Researcher: The target is the bacterial thiosulfate sulfurtransferase GlpE.

Target sequence: MENKAVKRVNVVEATSLLNTDAVTIVDIRDRQSFEVDHMQNAHHVTGNNAKDFIDKTDKDQPLLVYCYHGNSSQVAAEYFSENGFNKVYTLDGGFDIWRTKNS

Starting binder: SEEEELSERLRRRAERVARRAAPKFIRRKLREGKLKPKDEKRALRRMLRHGRRLIDGALKSAAESGALENLVFDEKEVGDGFEFYWDLENQ

A model of the two together, with the target as the first chain:
Amino acid sequence: MENKAVKRVNVVEATSLLNTDAVTIVDIRDRQSFEVDHMQNAHHVTGNNAKDFIDKTDKDQPLLVYCYHGNSSQVAAEYFSENGFNKVYTLDGGFDIWRTKNS
Amino acid sequence: SEEEELSERLRRRAERVARRAAPKFIRRKLREGKLKPKDEKRALRRMLRHGRRLIDGALKSAAESGALENLVFDEKEVGDGFEFYWDLENQ
């Protein structure tokens, strides 16, 4: 059964995930926002480089996809799930909430 | 129910945001030379359709996670989704 429903996780759950697994992190925000601040070790992934990123990334490693508020990342995460990632998560509240909890 | 009423209010607000954001996005792509004028109306229709998909996905995901009260859907947020979709379609 390969229903790869994307799971929405809050900051506590995301932090626990990051502390217990090697997790690939994807930031889909614009480049300026990414350059100002982003989650540690996040890959900046846009629709332009998404195929290359998918081809080069371990699909069995958990993938955490985030945007600014955590809503548009849902559709991007579904795209990654449809392209072979087996454990895909979105960050509830996005980077906006993440930075307030980790700054 | 209160949850259904909240979800519907959030949908209406999000739809207003997307309807304002999509034409601005398309005008920017025209200015940047990434969209031909002859294709403007088709591109706008596709972007509005994608906006609806963003809204549907956000509401479903938030409802399933008990997070409807925390949902924020402004023009910056929808812009992240529009750029990702645009780039995929125009690689």
């Amino acid at each position: 059964m390969e229903n790869k429903a994307v799971k929405r996780v809050n900051v506590v759950e995301a932090t626990s995930l990051l502390n217990t697994d090697a997790v690939t992190i994807v930031d889909i925000r614009d480049r300026q926002s990414f350059e100002v601040d982003h989650m540690q070790n996040a890959h900046h992934v846009t629709g332009n480089n998404a195929k290359d990123f998918i081809d080069k990334t371990d699909k069995d490693q958990p993938l955490l996809v985030y945007c600014y508020h955590g809503n548009s990342s849902q559709v991007a995460a579904e795209y990654f799930s449809e392209n072979g990632f087996n454990k895909v998560y979105t960050l509830d509240g996005g980077f906006d909430i993440w930075r307030t909890k980790n700054s | 129910s209160e949850e259904e009423e909240l979800s519907e209010r959030l949908r209406r607000r999000a739809e207003r945001v997307a309807r304002r954001a999509a034409p601005k996005f398309i005008r920017r792509k025209l200015r940047e030379g990434k969209l031909k004028p002859k294709d403007e109306k088709r591109a706008l229709r596709r972007m509005l359709r994608h906006g609806r998909r963003l809204i549907d996905g956000a509401l479903k995901s938030a409802a399933e996670s008990g997070a409807l009260e925390n949902l924020v859907f402004d023009e910056k947020e929808v812009g992240d989704g529009f750029e990702f979709y645009w780039d995929l379609e125009n690689q």

Modeller: All structures and effects discussed here are a model's predictions, plausible but unverified by measurement.

Researcher: What does G57L/S61A/S65Q do? In binder helix 2, G57 grazes target Q74, S61 hydrogen-bonds to target R8 and Q74, and S65 rests against R8.

Modeller: Predicted binding is essentially unchanged, so the parent sequence stays. L57 reaches target V75, while A61 loses the hydrogen bonds and Q65 only brushes R8. Gains and losses may cancel.

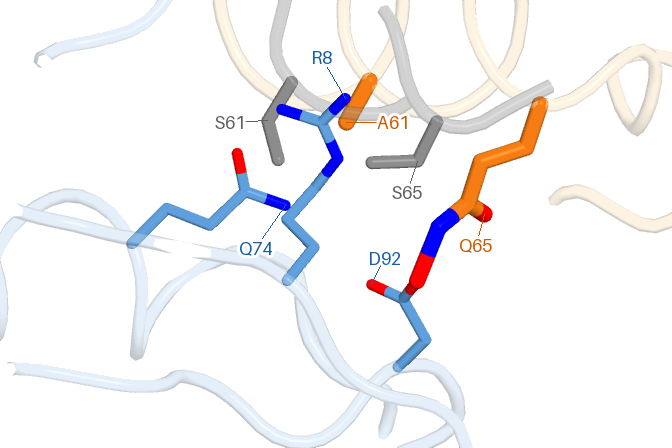
S61A and S65Q near target R8, Q74 and D92, with old side chains gray, new ones orange and target residues blue. The close-ups each come from a single predicted structure, whose polar contacts are dashed; some don't hold up in repeat predictions, and the text doesn't count them.

Researcher: And A67K/L71Y/L88Y? Binder loop residues A67 and L71 skim target R8/D92 and N71 respectively; L88, in helix 3, contacts target G47 and Y79.

Modeller: The calculation strongly disfavors it. K67 has no lasting contact, Y71 remains marginal, and Y88 keeps Y79 but loses G47. Tyrosine may fit poorly there, though its effect isn't isolated.

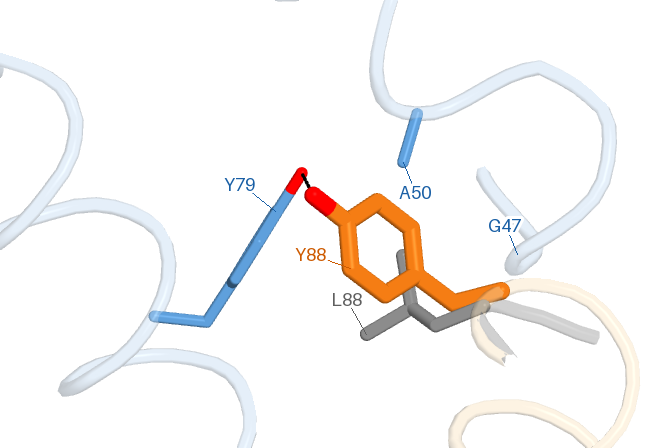
L88Y beside target G47, A50 and Y79.

Researcher: What about A18V/G57L/Y85F? Binder A18, in helix 1, and Y85, in helix 3, lack stable target contacts; G57 grazes target Q74.

Modeller: This is predicted to boost binding and becomes the parent sequence. L57 lies against target Q74, V75 and E78, and F85 against V75, A76 and Y79. Binder R53 and K76 gain salt bridges to target E82 and D30 respectively. Covering the hydrophobic face of the target helix probably helps.

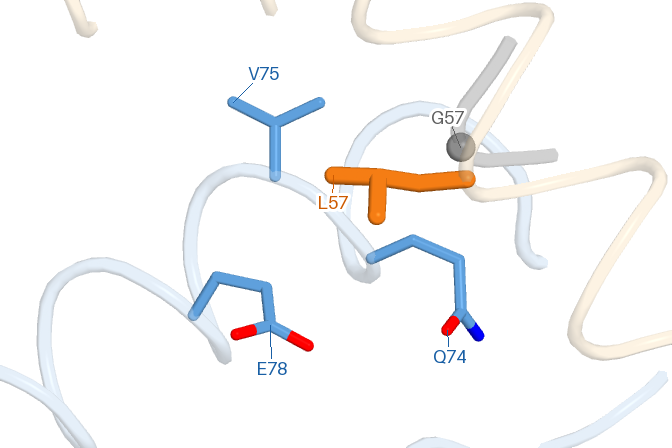
G57L beside target Q74, V75 and E78.

Researcher: How does A58T/E77L/D87S fare? A58, in helix 2, touches target N71. In helix 3, E77 hydrogen-bonds to the backbone of target H69, G70 and N71, and D87 meets target G47 and N48.

Modeller: It comes out far behind in the prediction, with no reliable binding position. Leucine cannot replace the carboxylate's hydrogen bonds, a likely cause.

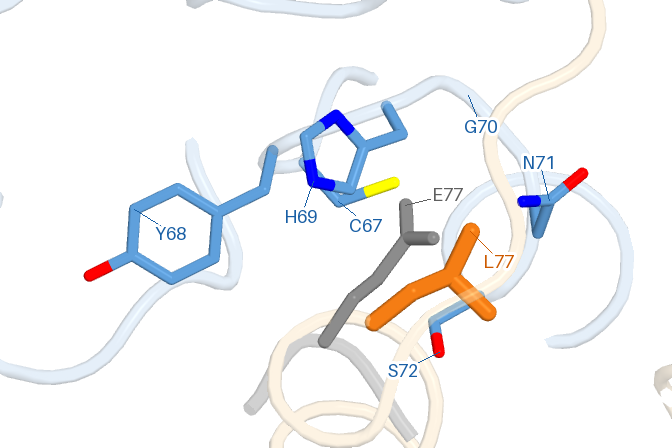
E77L overlaid on the parent's pose, beside target residues C67 through S72.

Researcher: And S61D/F85M/D87Y? Binder S61 hydrogen-bonds to target R8 and Q74, F85 covers target V75, A76 and Y79, and D87 meets target G47 and N48.

Modeller: The predicted effect is strongly negative, although D61 forms a salt bridge with R8. Y87 keeps the same neighbors, while M85 retains only V75. Losing the aromatic packing may outweigh the new charge pair.

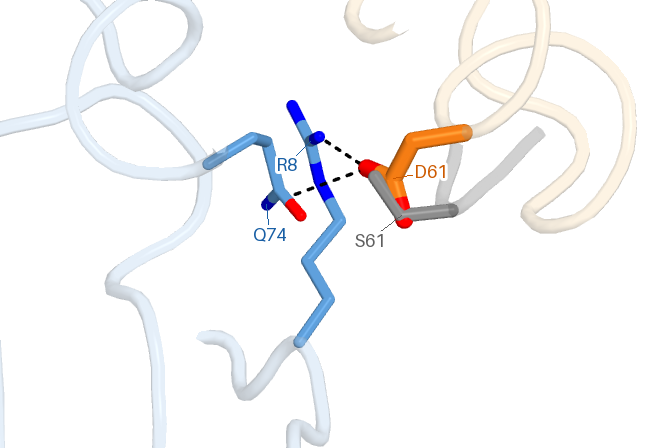
S61D beside target R8 and Q74.

Researcher: What of L54F/K76E/Q91D? L54, in helix 2, contacts target N71, S72 and V75; K76, in helix 3, pairs with target D30; terminal Q91 hydrogen-bonds to the target backbone at G47 and N48.

Modeller: It is predicted to diminish binding sharply. F54 keeps only V75, D91 loses the hydrogen bonds, and E76 puts negative charge beside D30. Repulsion plausibly contributes, as does binder F85 losing target A76 and Y79.

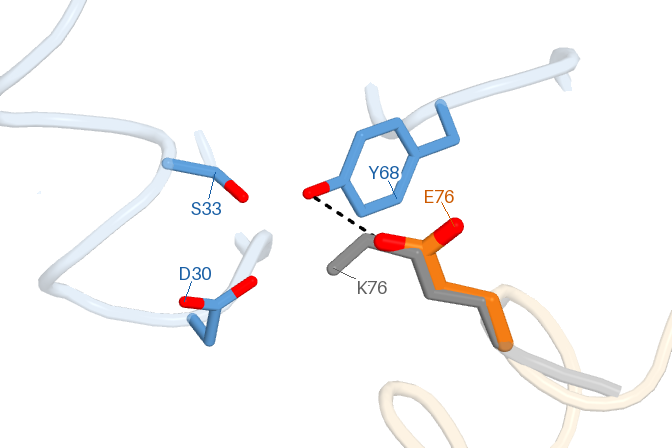
K76E beside target D30, S33 and Y68.

Researcher: Consider A58R/E77W/F84H. Binder A58 touches target N71, and E77 grips the target loop around H69. F84, in helix 3, sits among target I28, V45, T46, G47, A76, Y79 and F80.

Modeller: This design is heavily disfavored by the calculation, and no dependable complex emerges. Tryptophan probably cannot fit the loop, and histidine is likely too polar for the pocket, but their effects cannot be separated.

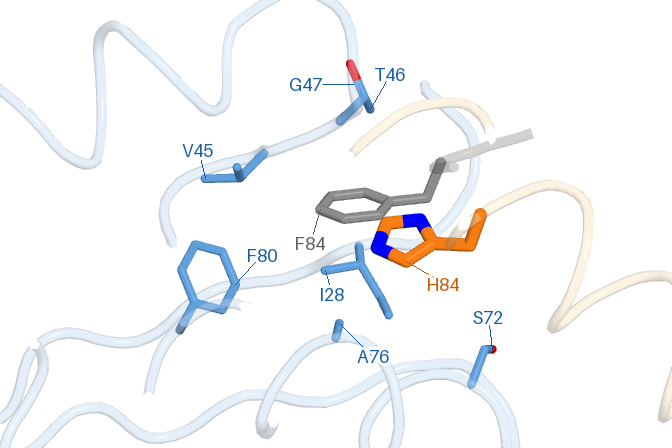
F84H among target residues including I28, V45, A76 and F80.

Researcher: And S61A/F73V/G81L? Binder S61 hydrogen-bonds to target R8 and Q74, loop residue F73 contacts target N71, and G81, in helix 3, skims target S72.

Modeller: It comes out ahead in the prediction and is the new parent sequence. L81 settles against target S72 and V75, plausibly filling space that glycine left empty. A61 still touches R8, and V73 only brushes N71. Binder E64 gains a salt bridge to R8, while binder R53 switches from target E82 to E78.

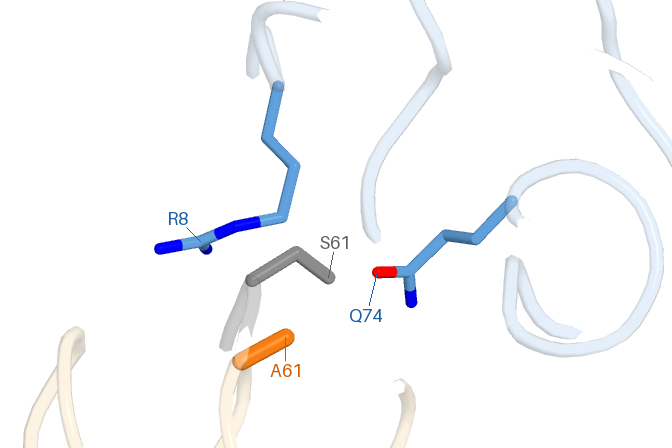
S61A beside target R8 and Q74.

Researcher: What happens with A58F/A61G/E64Q, all in helix 2? A58 touches target N71, A61 rests on target R8, and E64 pairs with that arginine.

Modeller: The predicted effect is negative. F58 still meets N71, and both Q64 and the G61 backbone hydrogen-bond to R8. The lost salt bridge may matter, and glycine may loosen the helix.

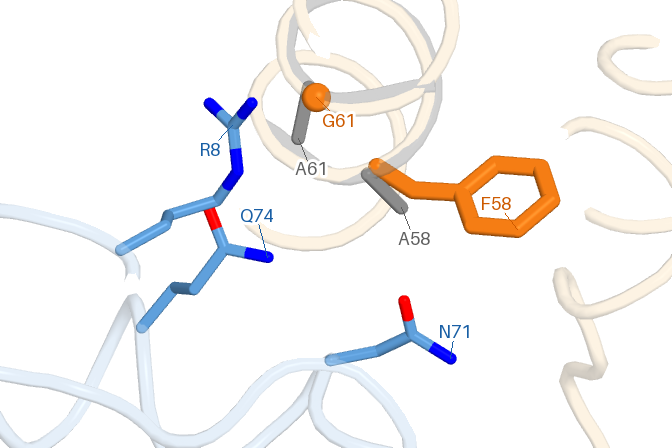
A61G and A58F near target R8, N71 and Q74.

Researcher: And K76A/F84E/L88Q? Binder K76 pairs with target D30, F84 fills the pocket by target I28 and F80, and L88 contacts target G47 and Y79.

Modeller: The calculation disfavors it severely and cannot place the binder with confidence. Burying glutamate in a hydrophobic pocket is probably costly, on top of removing a salt bridge and leucine's packing.

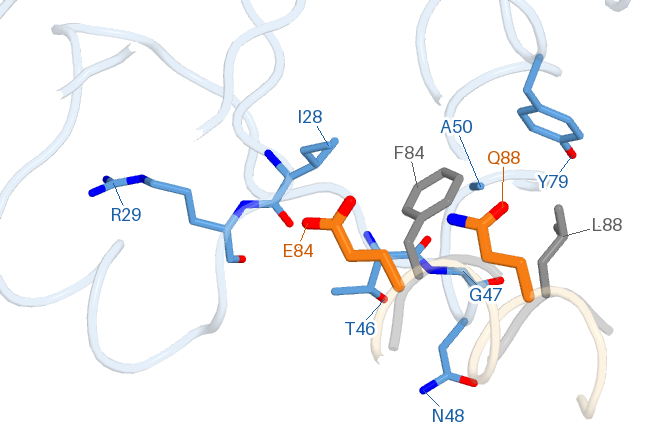
F84E and L88Q overlaid on the parent's pose, near target I28, T46, G47 and Y79.

Researcher: How about L54K/E64L/E77R? Binder L54 touches target N71 and S72, E64 pairs with target R8, and E77 hydrogen-bonds to the target backbone from H69 to S72.

Modeller: Binding is predicted to diminish greatly. K54 hydrogen-bonds to S72, but L64 hardly reaches R8 and R77 merely leans on target Y68. The loop's backbone NH groups likely suit an anion, which arginine cannot mimic.

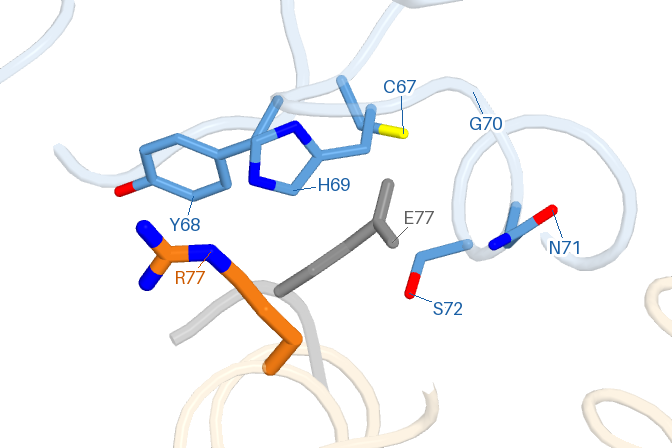
E77R beside target residues C67 through S72.

Researcher: And A58K/E77K/L88G? Binder A58 contacts target N71, E77 holds that same loop, and L88 lies against target G47 and Y79.

Modeller: This falls far behind in the prediction, with no trustworthy bound arrangement. Reversing the charge at binder position 77 is again a suspect, though glycine also removes packing and could weaken helix 3.

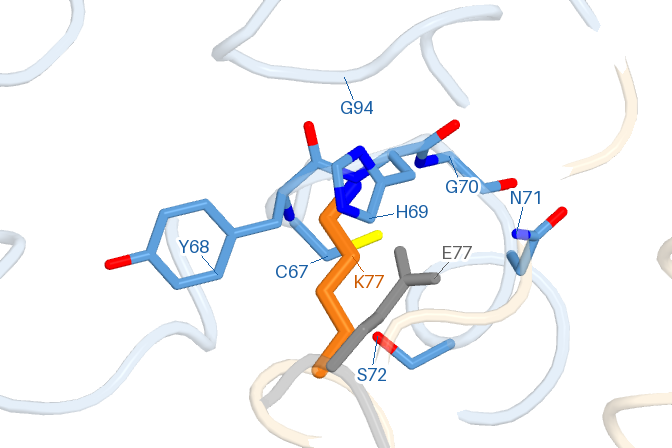
E77K overlaid on the parent's pose, near target C67 through S72 and G94.

Researcher: What does A61W/K76V/D87E do? Binder A61 touches target R8, K76 engages target D30 and Y68, and D87 meets target G47 and N48.

Modeller: It is disfavored by the calculation. W61 adds hydrogen bonds to target R8 and Q74, and E87 to the G47 backbone, while V76 keeps only Y68. These additions apparently fail to repay the lost D30 salt bridge.

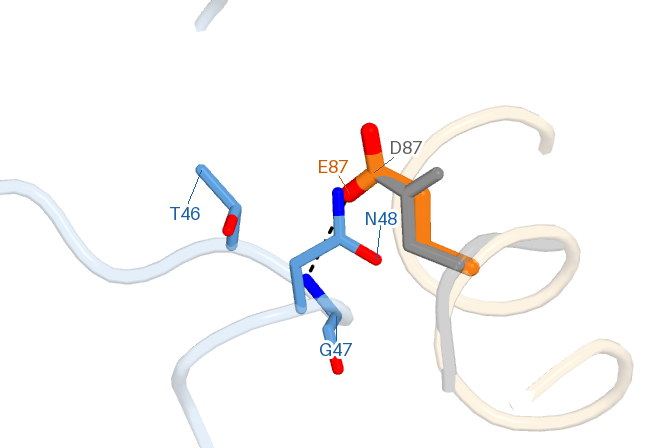
D87E beside target T46, G47 and N48.

Researcher: And L54K/A61E/V73L? Binder L54 contacts target N71 and S72, A61 touches target R8, and V73 grazes N71.

Modeller: A large negative effect is predicted. K54 hydrogen-bonds to N71 and S72, E61 shifts to target Q74, and L73 stays peripheral. Binder E64 loses its R8 salt bridge, and E77 a hydrogen bond to N71. Lysine may be poorly accommodated in this packed spot.

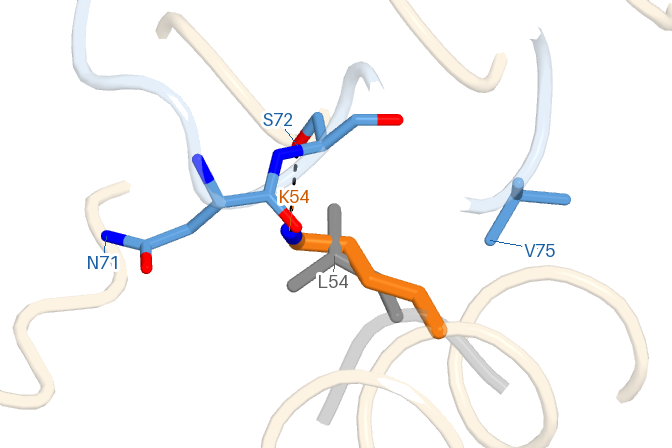
L54K beside target N71, S72 and V75.

Researcher: What about L57F/E77G/D80A? Binder L57 covers target Q74, V75 and E78, and E77 grips the target loop. D80, in helix 3, touches target R29, near the like-charged D30.

Modeller: This design comes out behind in the prediction. F57 keeps the same partners, A80 meets target Y68, and G77 offers only a backbone hydrogen bond to target S72. Losing glutamate's bonds probably outweighs any relief from repulsion.

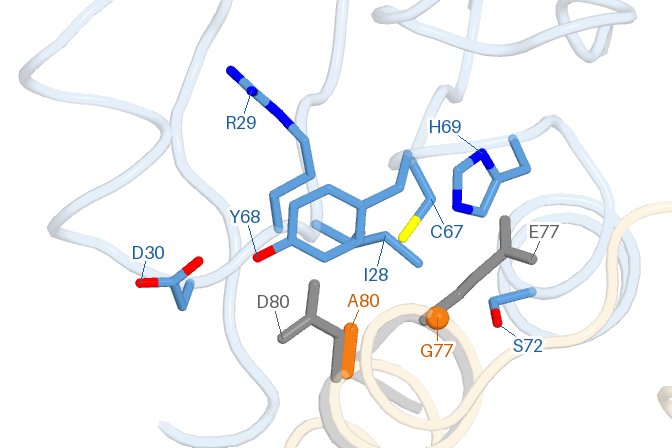
E77G and D80A near target R29, D30, Y68, H69 and S72.

Researcher: And A61Y/K76E/D87E? Binder A61 rests on target R8, K76 pairs with target D30, and D87 contacts target G47 and N48.

Modeller: It is predicted to diminish binding substantially. Y61 contacts target R8 and Q74, and E87 hydrogen-bonds to G47, but E76 only touches target Y68. The salt bridges to D30 and R8 both vanish, which likely explains much of the drop.

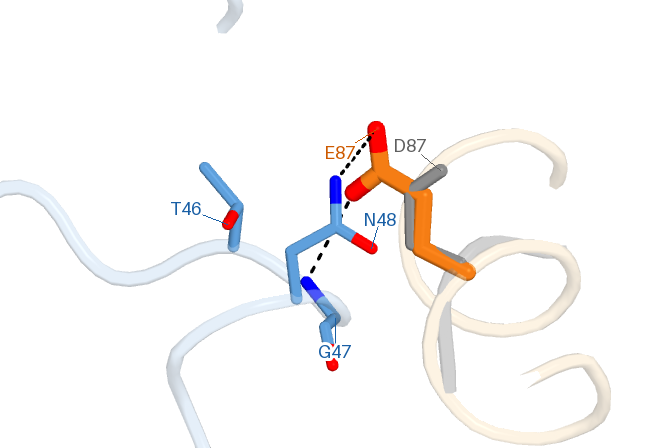
D87E with target T46, G47 and N48.

Researcher: How does R53P/E77D/D80S fare? R53, in helix 2, contacts target V75 and E78; E77 bonds to the target loop's backbone; D80 sits by target R29 and D30.

Modeller: The calculation disfavors it. P53 loses the salt bridge, and S80 hydrogen-bonds to target S72. D77 still bonds to target N71 but misses the backbone, suggesting that aspartate is too short. Proline may also distort the helix.

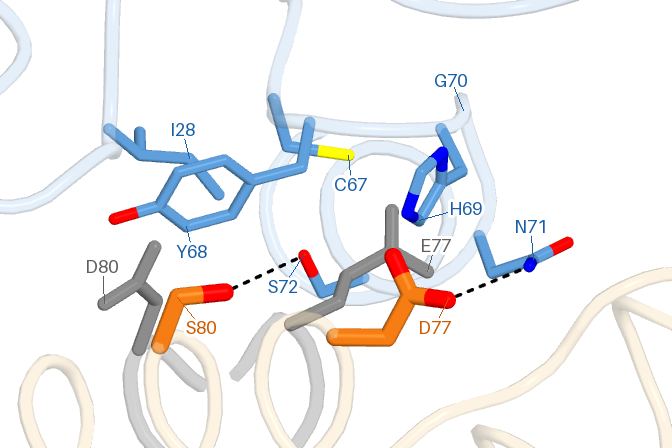
E77D and D80S near target I28 and C67 through S72.

Researcher: And P23R/F25V/V72I? P23 and F25, in helix 1, have no persistent target contacts. Binder loop residue V72 touches target H69 and makes a backbone hydrogen bond to target N71.

Modeller: The predicted effect is positive, making this the parent sequence. I72 keeps the same interactions, and R23 and V25 remain off the interface, so the contacts don't explain the gain.

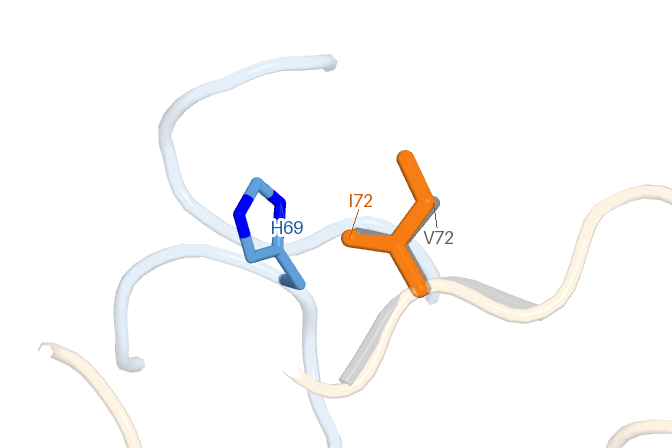
V72I beside target H69.

Researcher: What of R53I/D74Y/D87Y? Binder R53 engages target V75 and E78, loop residue D74 hydrogen-bonds to target H69, and D87 meets target G47 and N48.

Modeller: It comes out behind in the prediction. I53 keeps V75 and both tyrosines keep their neighbors, but the E78 salt bridge and H69 hydrogen bond disappear. Packing alone seems a poor substitute.

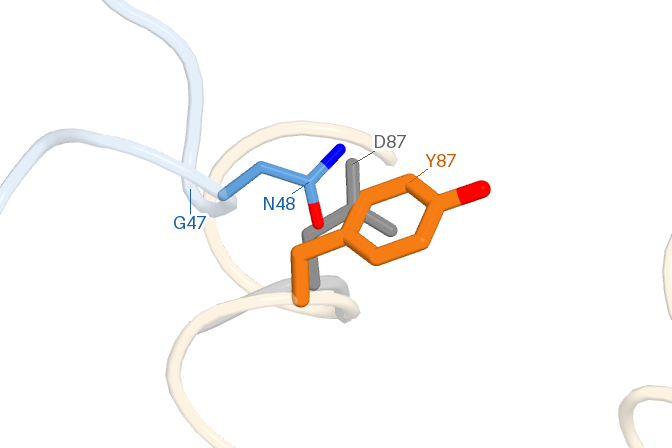
D87Y beside target G47 and N48.

Researcher: Which design is best overall?

Modeller: The one carrying A18V/G57L/Y85F, S61A/F73V/G81L and P23R/F25V/V72I. It comes out far ahead of the start in the prediction, with a confidently modelled interface.

Final binder: SEEEELSERLRRRAERVVRRAARKVIRRKLREGKLKPKDEKRALRRMLRHGRRLIDLALKAAAESGALENLIVDEKEVGDLFEFFWDLENQ

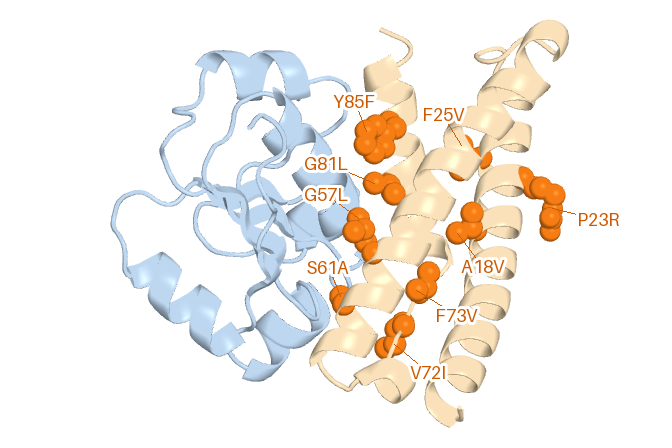
The whole final complex, with the target pale blue, the binder pale orange and side chains that differ from the start as orange spheres.

Researcher: What does this target want from a binder?

Modeller: The mutations come in groups, so individual roles are inferred. The predictions favor glutamate at binder position 77, with the charge and reach to bond to the target backbone from H69 to S72. Every design replacing it falls behind.

They also favor hydrophobic side chains on the binder: F84 in the pocket by target I28 and F80, F85 and L88 against target Y79, and L54, L57 and L81 along the target helix around S72 and V75. Around that core, binder K76, R53 and E64 complement target D30, E78 and R8 respectively, and binder D74 hydrogen-bonds to target H69. Alanine suffices at binder position 61.

Designs are disfavored when they put polar residues at binder position 84, lysine at 54, an acid at 76 or anything larger than alanine at 58, or when they gain peripheral hydrogen bonds at the expense of salt bridges.